# Editing a minibinder against a Bacteroidota sorting domain protein

The starting design is a 68-residue minibinder, and its target is a secretion system C-terminal sorting domain-containing protein from Bacteroidota.

Target sequence: MKLLYKIFLLAMLPLGFMVQDVKAQNVEQQRTLSTSDKKMIAYPIPANSAVYFKISVALRNEAKTVELVNVIGKTVAIQNINADGNDIVFGGLNQLPEGIYIGVMKNTEGKIIQTTKLMIQH

Starting design: SPSPKEAFFKLIKKYADKLGVRKYKDKDGNTIYEITIKEKGITLKIPEDASPDKYELFYYMLEELLQN

Predicted starting complex, target first:
């Protein structure tokens, strides 16, 4: 009898808490996922002929593409994010000018959700 | 909330001591903003009449490049 009461209390508390937290947490959770749990890391830095993007699990659920963008805002390469969990790779970078580039991750709506900088040196 | 263009120039004003800003017309008569990150020697160029999506991209690019 007492054990079943504790189980019901535990179940009722998360359910009510989840409903309220889902509305408030959707706003704060998006900010938290943007700043703490959502990461994209480019390596190596500097990159020579290829660069890899390591992407957190949280980002892979939202992400569609990663673009390499130069400092004039031109997309020079694009890769789809696949479900296999492997790092995203851009090869053939020796054909690109040396310098700073930005990796730009977009969701299915084309909205930017993450960026990271990288250096290309040959 | 501000437009992407307003947000971009607000960011430039916020970090004005770290940035060089130049404005000129290109050969086609387009007004170009040239933003230099002094510490890194990196220069961004954006047309004044760029789309909201381009201003949003440049906002994130500038924010990223201002980080160490």
């Amino acid at each position: 009898m007492k054990l079943l009461y504790k189980i019901f209390l535990l179940a009722m508390l998360p359910l009510g808490f989840m409903v309220q937290d889902v509305k408030a947490q959707n706003v704060e959770q998006q900010r938290t996922l943007s700043t703490s749990d959502k990461k994209m890391i480019a390596y190596p830095i500097p990159a020579n002929s290829a660069v890899y993007f390591k992407i957190s699990v949280a980002l892979r659920n939202e992400a569609k593409t990663v673009e390499l963008v130069n400092v004039i805002g031109k997309t020079v390469a694009i890769q789809n994010i696949n479900a296999d969990g492997n790092d995203i790779v851009f090869g053939g970078l020796n054909q690109l000018p040396e310098g700073i580039y930005i990796g730009v991750m977009k969701n299915t709506e084309g909205k930017i959700i993450q960026t990271t900088k990288l250096m290309i040196q040959h | 909330s501000p437009s992407p263009k307003e947000a971009f120039f607000k960011l430039i004003k916020k970090y004005a001591d770290k940035l060089g800003v130049r404005k000129y017309k290109d050969k086609d008569g387009n007004t170009i903003y040239e933003i230099t990150i002094k510490e890194k020697g990196i220069t961004l160029k954006i047309p004044e009449d760029a789309s909201p999506d381009k201003y949003e991209l440049f906002y994130y690019m500038l924010e990223e490049l201002l980080q160490n």

Every structure here is computed rather than measured, and each effect on binding reflects how a structure prediction model rates the interface.

The binder lays helix 2 across a largely hydrophobic patch of target strands and loops. Binder L57, F58 and M61 cover the target loop from V71 to G73. Binder L57 and Y60 meet target I112, while binder M61 and L65 rest on target I102. Binder E64 hydrogen-bonds to target T115 and lies against T116 and K117, and the backbone of binder Q67 bonds to that same lysine.

Alongside the helix, strand 3 sets binder I42 against target I100 and binder L44 against target V71. Binder K40, in a loop, sits near the like charge of target K117.

## Round 1

Q: What happens with K to S at position 54, in the binder's helix 2?

A: The design ranks worse, and the edit is dropped. K54 only grazes target I72 and G73, but serine has no stable contact at all. A long side chain probably helps this position reach the target loop.

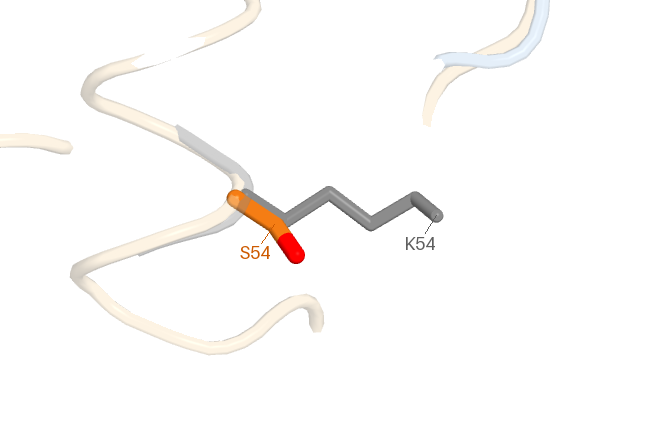
K to S at position 54, with the old binder laid onto the new pose, the old side chain gray and the new one orange; target residues, blue in close-ups, are too distant to appear. Throughout, dashed lines are the polar contacts of just the one model drawn; the description keeps to bonds found in a majority of the models.

## Round 2

Q: How does T to V at position 43, in the binder's strand 3, fare?

A: It is predicted to be tolerated, with no real change, so threonine stays. Both similarly shaped side chains merely brush target V71, which suggests that the hydroxyl matters little to the interface.

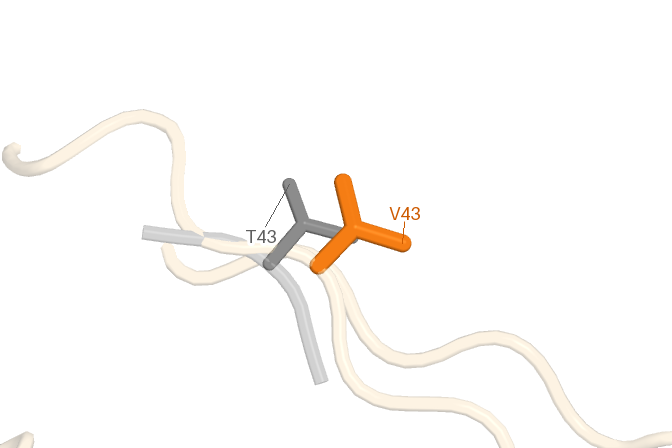
T to V at position 43, with no target residue near enough to draw.

## Round 3

Q: What does M to Q at position 61, in helix 2, do?

A: It brings a large predicted loss and is discarded. M61 lies against target V71, G73 and I102, whereas the glutamine variant cannot be placed reliably on the target. A polar amide is probably a poor match for this hydrophobic surface.

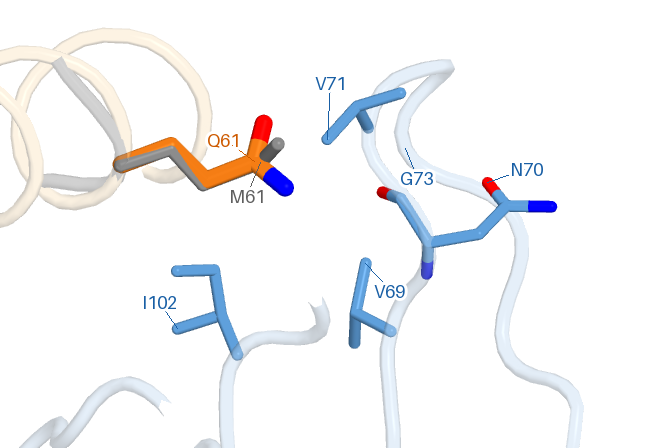
M to Q at position 61, laid onto the earlier design's pose, with target V69, N70, V71, G73 and I102.

## Round 4

Q: What follows from L to A at position 57, one helical turn earlier?

A: The design ranks far worse, so leucine stays. L57 contacts target G73 and I112, and with alanine the binder's position becomes uncertain. A lone methyl group likely leaves too much of that space unfilled.

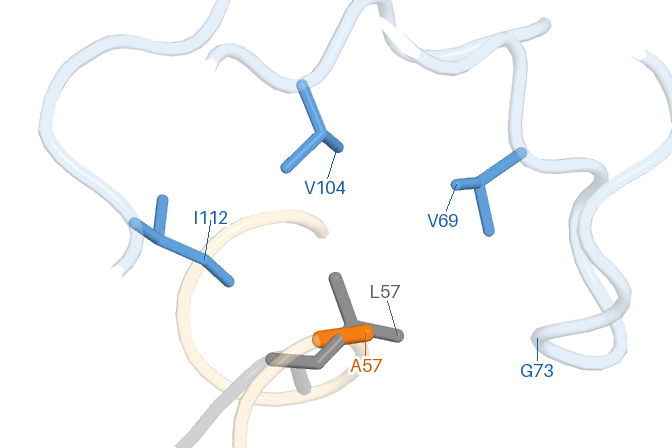
L to A at position 57, with target V69, G73, V104 and I112.

## Round 5

Q: E to D at position 64 shortens an acidic side chain on helix 2. What is the result?

A: Predicted affinity falls, and the edit is not kept. E64 hydrogen-bonds to target T115 and lies along T116 and K117; aspartate instead bonds to the K117 backbone. The pose shifts, binder K54 gains a bond to the target G73 backbone, and binder N68 replaces Q67 in making a backbone bond to target K117. These new bonds apparently do not make up for the lost contacts.

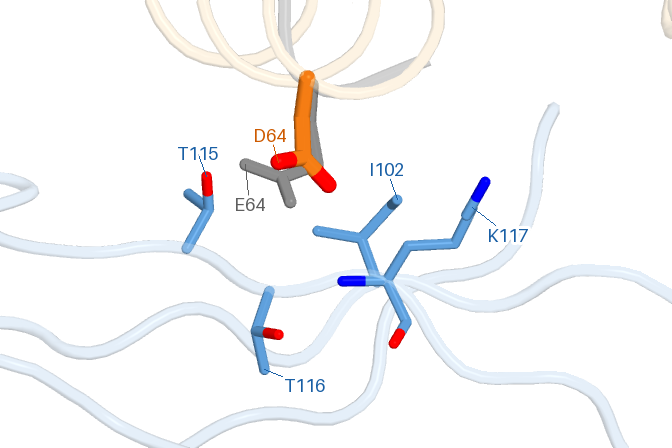
E to D at position 64, with the old binder laid onto the new pose, beside target I102, T115, T116 and K117.

## Round 6

Q: What about L to P at position 65, late in helix 2?

A: It is predicted to be very damaging and is set aside. L65 rests on target I102, while the proline variant has no dependable pose. Proline lacks the backbone NH that a helix uses, so it may distort the helix as well as remove leucine's packing.

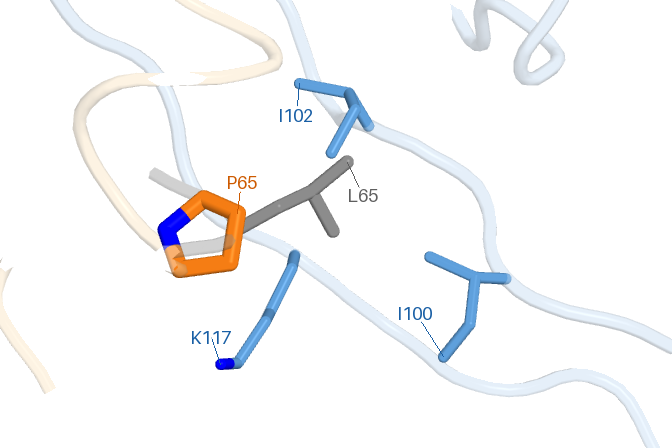
L to P at position 65, laid onto the earlier design's pose, with target I100, I102 and K117.

## Round 7

Q: E to Q at position 64 swaps the acid for an amide of equal length. How does it rank?

A: It ranks far better and becomes the best design so far. Glutamine keeps the hydrogen bond to target T115, adds bonds to the backbones of T115 and K117, and fits against I102 and the stretch from T115 to K117. Its own backbone also bonds to K117. As the pose shifts, binder L65 moves from target I102 to I100, and binder F58 leaves target I72.

An amide can donate hydrogen bonds as well as accept them, and it costs less to bury than a charge, which may explain the fit to this strand.

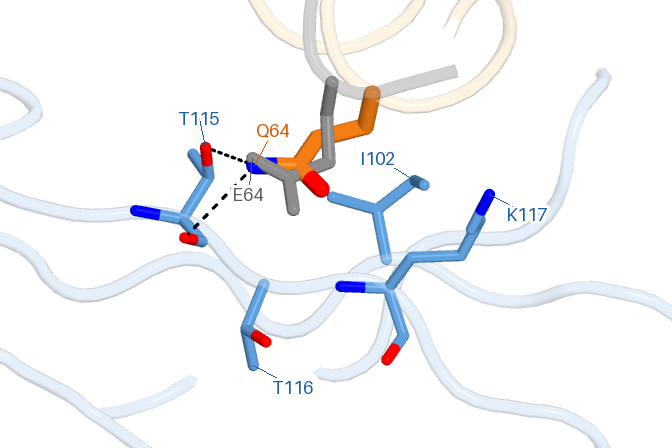
E to Q at position 64, with target I102, T115, T116 and K117.

## Round 8

Q: With Q64 in place, what does K to R at position 54 do?

A: Predicted affinity rises, and the edit is carried forward. In this pose lysine has no lasting contact with the target, while arginine hydrogen-bonds to the backbone of target G73. Its longer reach and donor-rich tip probably suit an exposed loop carbonyl.

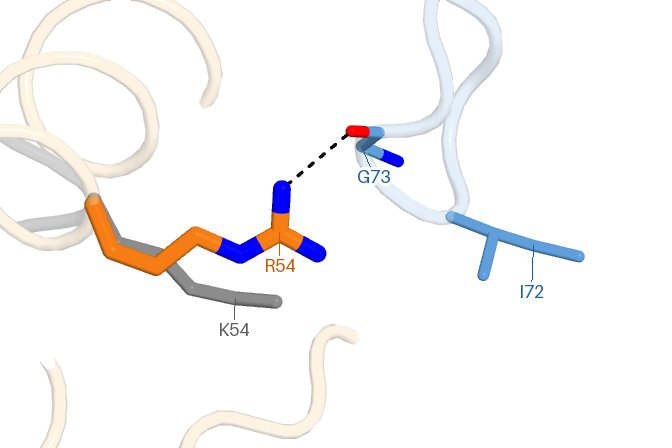
K to R at position 54, with target I72 and G73.

## Round 9

Q: What is the effect of N to P at position 68, the binder's last residue?

A: The ranking is essentially unchanged, and asparagine remains. N68 only skims target K117, whereas proline makes a backbone hydrogen bond to it. A bond at the end of the chain seems to add little.

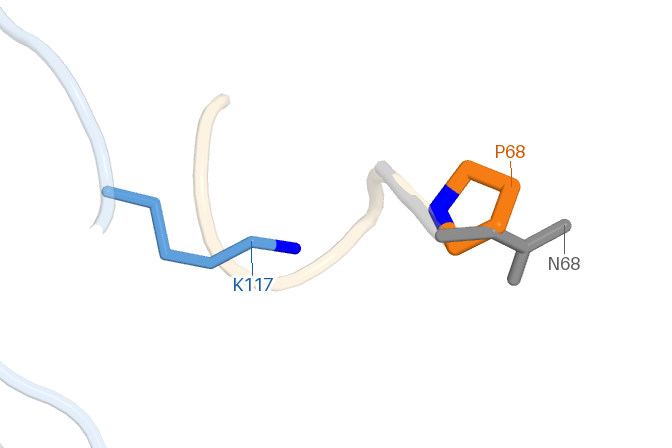
N to P at position 68, with target K117.

## Round 10

Q: How does the design respond to Y to H at position 60, in helix 2?

A: Predicted affinity holds about level, so tyrosine stays. Both rings lie against target I112 and T115, suggesting that a smaller flat ring can do the same job and that tyrosine's hydroxyl is dispensable.

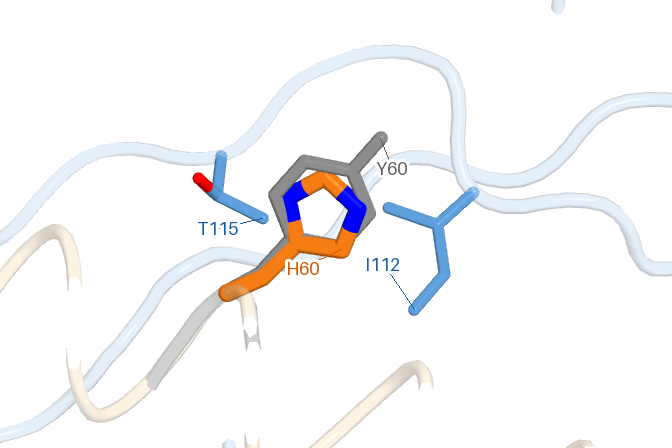
Y to H at position 60, with target I112 and T115.

## Round 11

Q: What comes of L to T at position 44, in strand 3?

A: The edit is predicted to be advantageous and joins Q64 and R54 in the best design so far. By this stage L44 has only a glancing contact with target V71, while threonine hydrogen-bonds to that residue's backbone. A small polar side chain may serve better here because even a hydrophobic target residue offers polar backbone atoms.

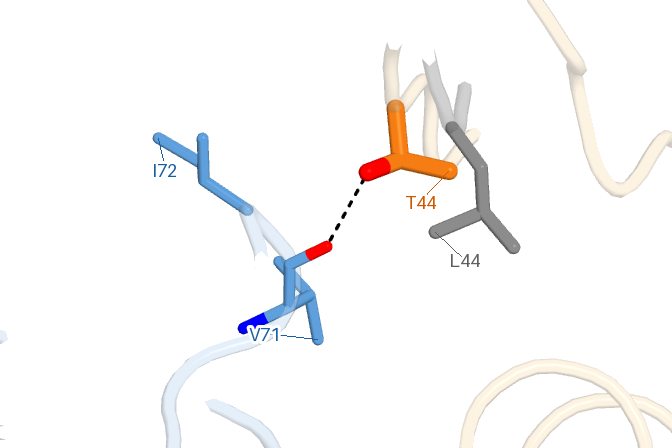
L to T at position 44, with target V71 and I72.

## Round 12

Q: M to I at position 61 introduces a branched side chain. What happens?

A: The design ranks about the same, and methionine is retained. Isoleucine keeps the contact with target V71 but gives up G73. Set beside the glutamine result, this suggests that hydrophobic character matters more here than exact shape.

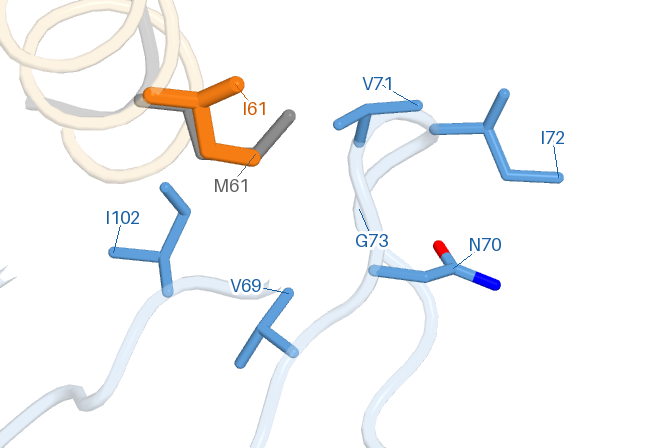
M to I at position 61, with target V69 through G73 and I102.

## Round 13

Q: How does L to M at position 57 turn out?

A: Predicted affinity falls sharply, and the edit is rejected. Methionine keeps leucine's contacts with target V69 and I112 but trades G73 for V104, and binder R54 loses its bond to the target G73 backbone. Since alanine also ranks far worse, the site appears to favor leucine's particular size and shape.

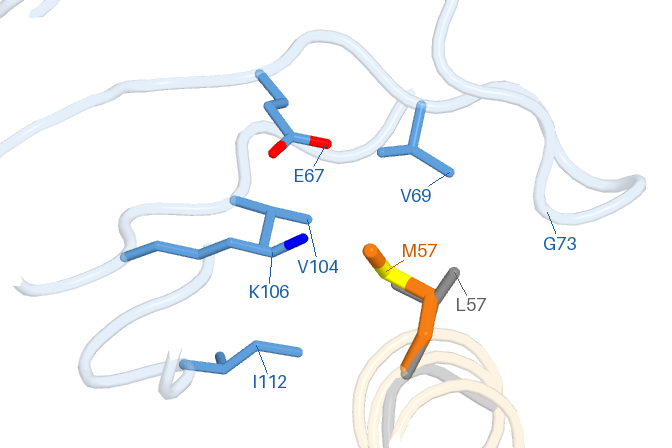
L to M at position 57, with target E67, V69, G73, V104, K106 and I112.

## Round 14

Q: What does L to A at position 65 bring?

A: It brings a large predicted loss, so leucine stays. L65 now sits against target V71 and I100, and the alanine variant finds no convincing placement. Alanine suits helices well, so missing hydrophobic bulk is the likelier cause, and it could account for the proline result too.

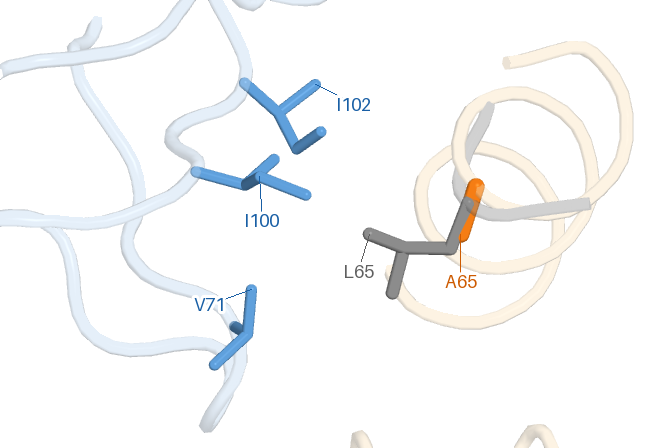
L to A at position 65, laid onto the earlier design's pose, with target V71, I100 and I102.

## Round 15

Q: Where does Q to A at position 64 leave the design?

A: It is predicted to destabilize the complex greatly and is dropped. Alanine retains the bond from its own backbone to target K117, but glutamine's side-chain bonds and packing vanish. Binder L57 also loses contact with target G73. The side chain, then, seems to supply most of this position's value.

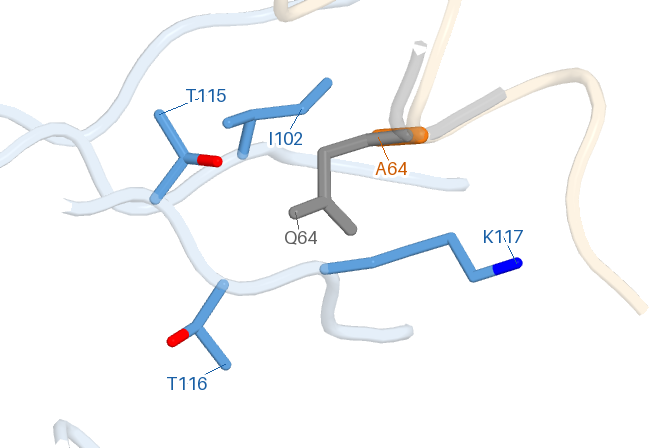
Q to A at position 64, with target I102, T115, T116 and K117.

## Round 16

Q: What is the outcome of Y to M at position 60?

A: The design ranks far worse, and tyrosine is kept. Methionine still meets target I112 and T115, though binder L57 loses target V69. The contacts hardly explain so large a drop. Given that histidine is tolerated, a flat, rigid ring may be what counts.

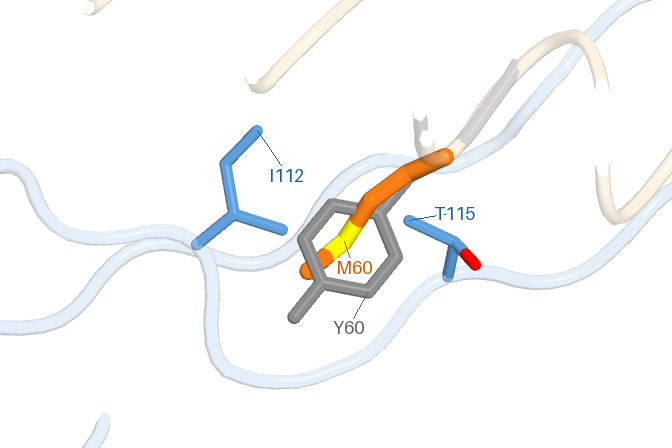
Y to M at position 60, with target I112 and T115.

## Round 17

Q: T to S at position 44 removes a methyl group. What follows?

A: The edit is predicted to be very damaging, so threonine stays. Serine still bonds to the target V71 backbone, while binder M61 gains target I72 and binder L57 loses target V69. These modest changes do not clearly explain the loss. Threonine's methyl may supply bulk that leucine also offers and serine lacks.

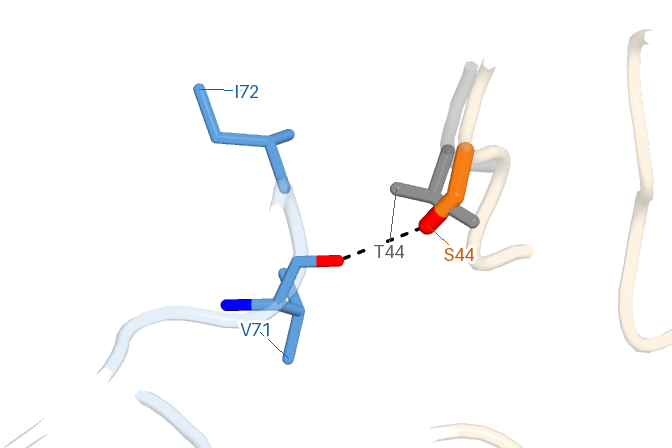
T to S at position 44, with target V71 and I72.

## Round 18

Q: Q to N at position 64 shortens the amide side chain. How does it compare?

A: There is no clear predicted gain or loss, and glutamine remains. Asparagine keeps the contact with target I102, a hydrogen bond to T115 and the bonds with K117. It gives up the T115 backbone bond and the packing from T115 to K117, and binder L57 leaves target G73. With both acids and alanine ranking below glutamine, the neutral amide appears more important than its length.

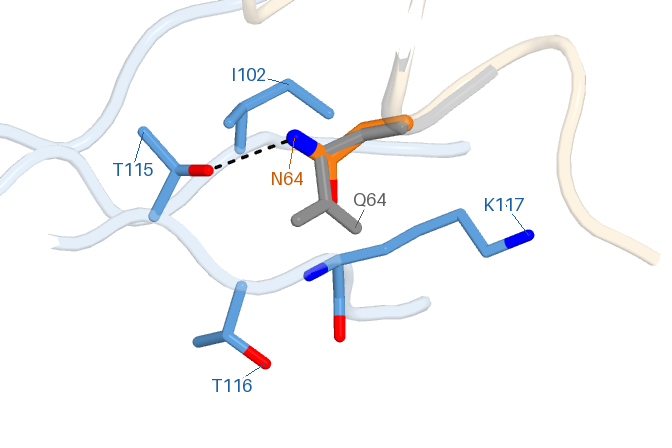
Q to N at position 64, with target I102, T115, T116 and K117.

## The final design

The best design overall carries E to Q at position 64, K to R at position 54 and L to T at position 44. It ranks far better than the start, and its interface is predicted with confidence.

Final sequence: SPSPKEAFFKLIKKYADKLGVRKYKDKDGNTIYEITIKEKGITTKIPEDASPDRYELFYYMLEQLLQN

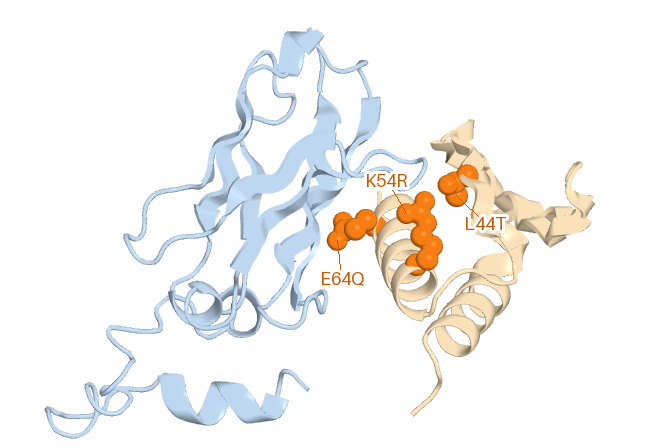
The whole final complex, with the target pale blue, the binder pale orange and the side chains that differ from the start as orange spheres.

## What this target wants from a binder

The predictions favor a hydrophobic helix face over target V69, V71, G73, I100 and I112. On the binder, that means leucine at positions 57 and 65, a nonpolar side chain such as methionine or isoleucine at 61, and a ring such as tyrosine or histidine at 60.

Around that face, they favor side chains that hydrogen-bond to the target's backbone. The largest predicted gain comes from a neutral amide at binder position 64, facing target T115 to K117. Arginine at 54 reaches target G73, and threonine at 44 reaches target V71.

The predictions argue against alanine or methionine at binder position 57, methionine at 60, glutamine at 61, and alanine or proline at 65. At 64 they disfavor alanine and also the acids, despite the nearby target lysine. Serine at 44 ranks far worse even with its hydrogen bond intact, so the favored side chains appear to need a fitting shape as well as suitable chemistry.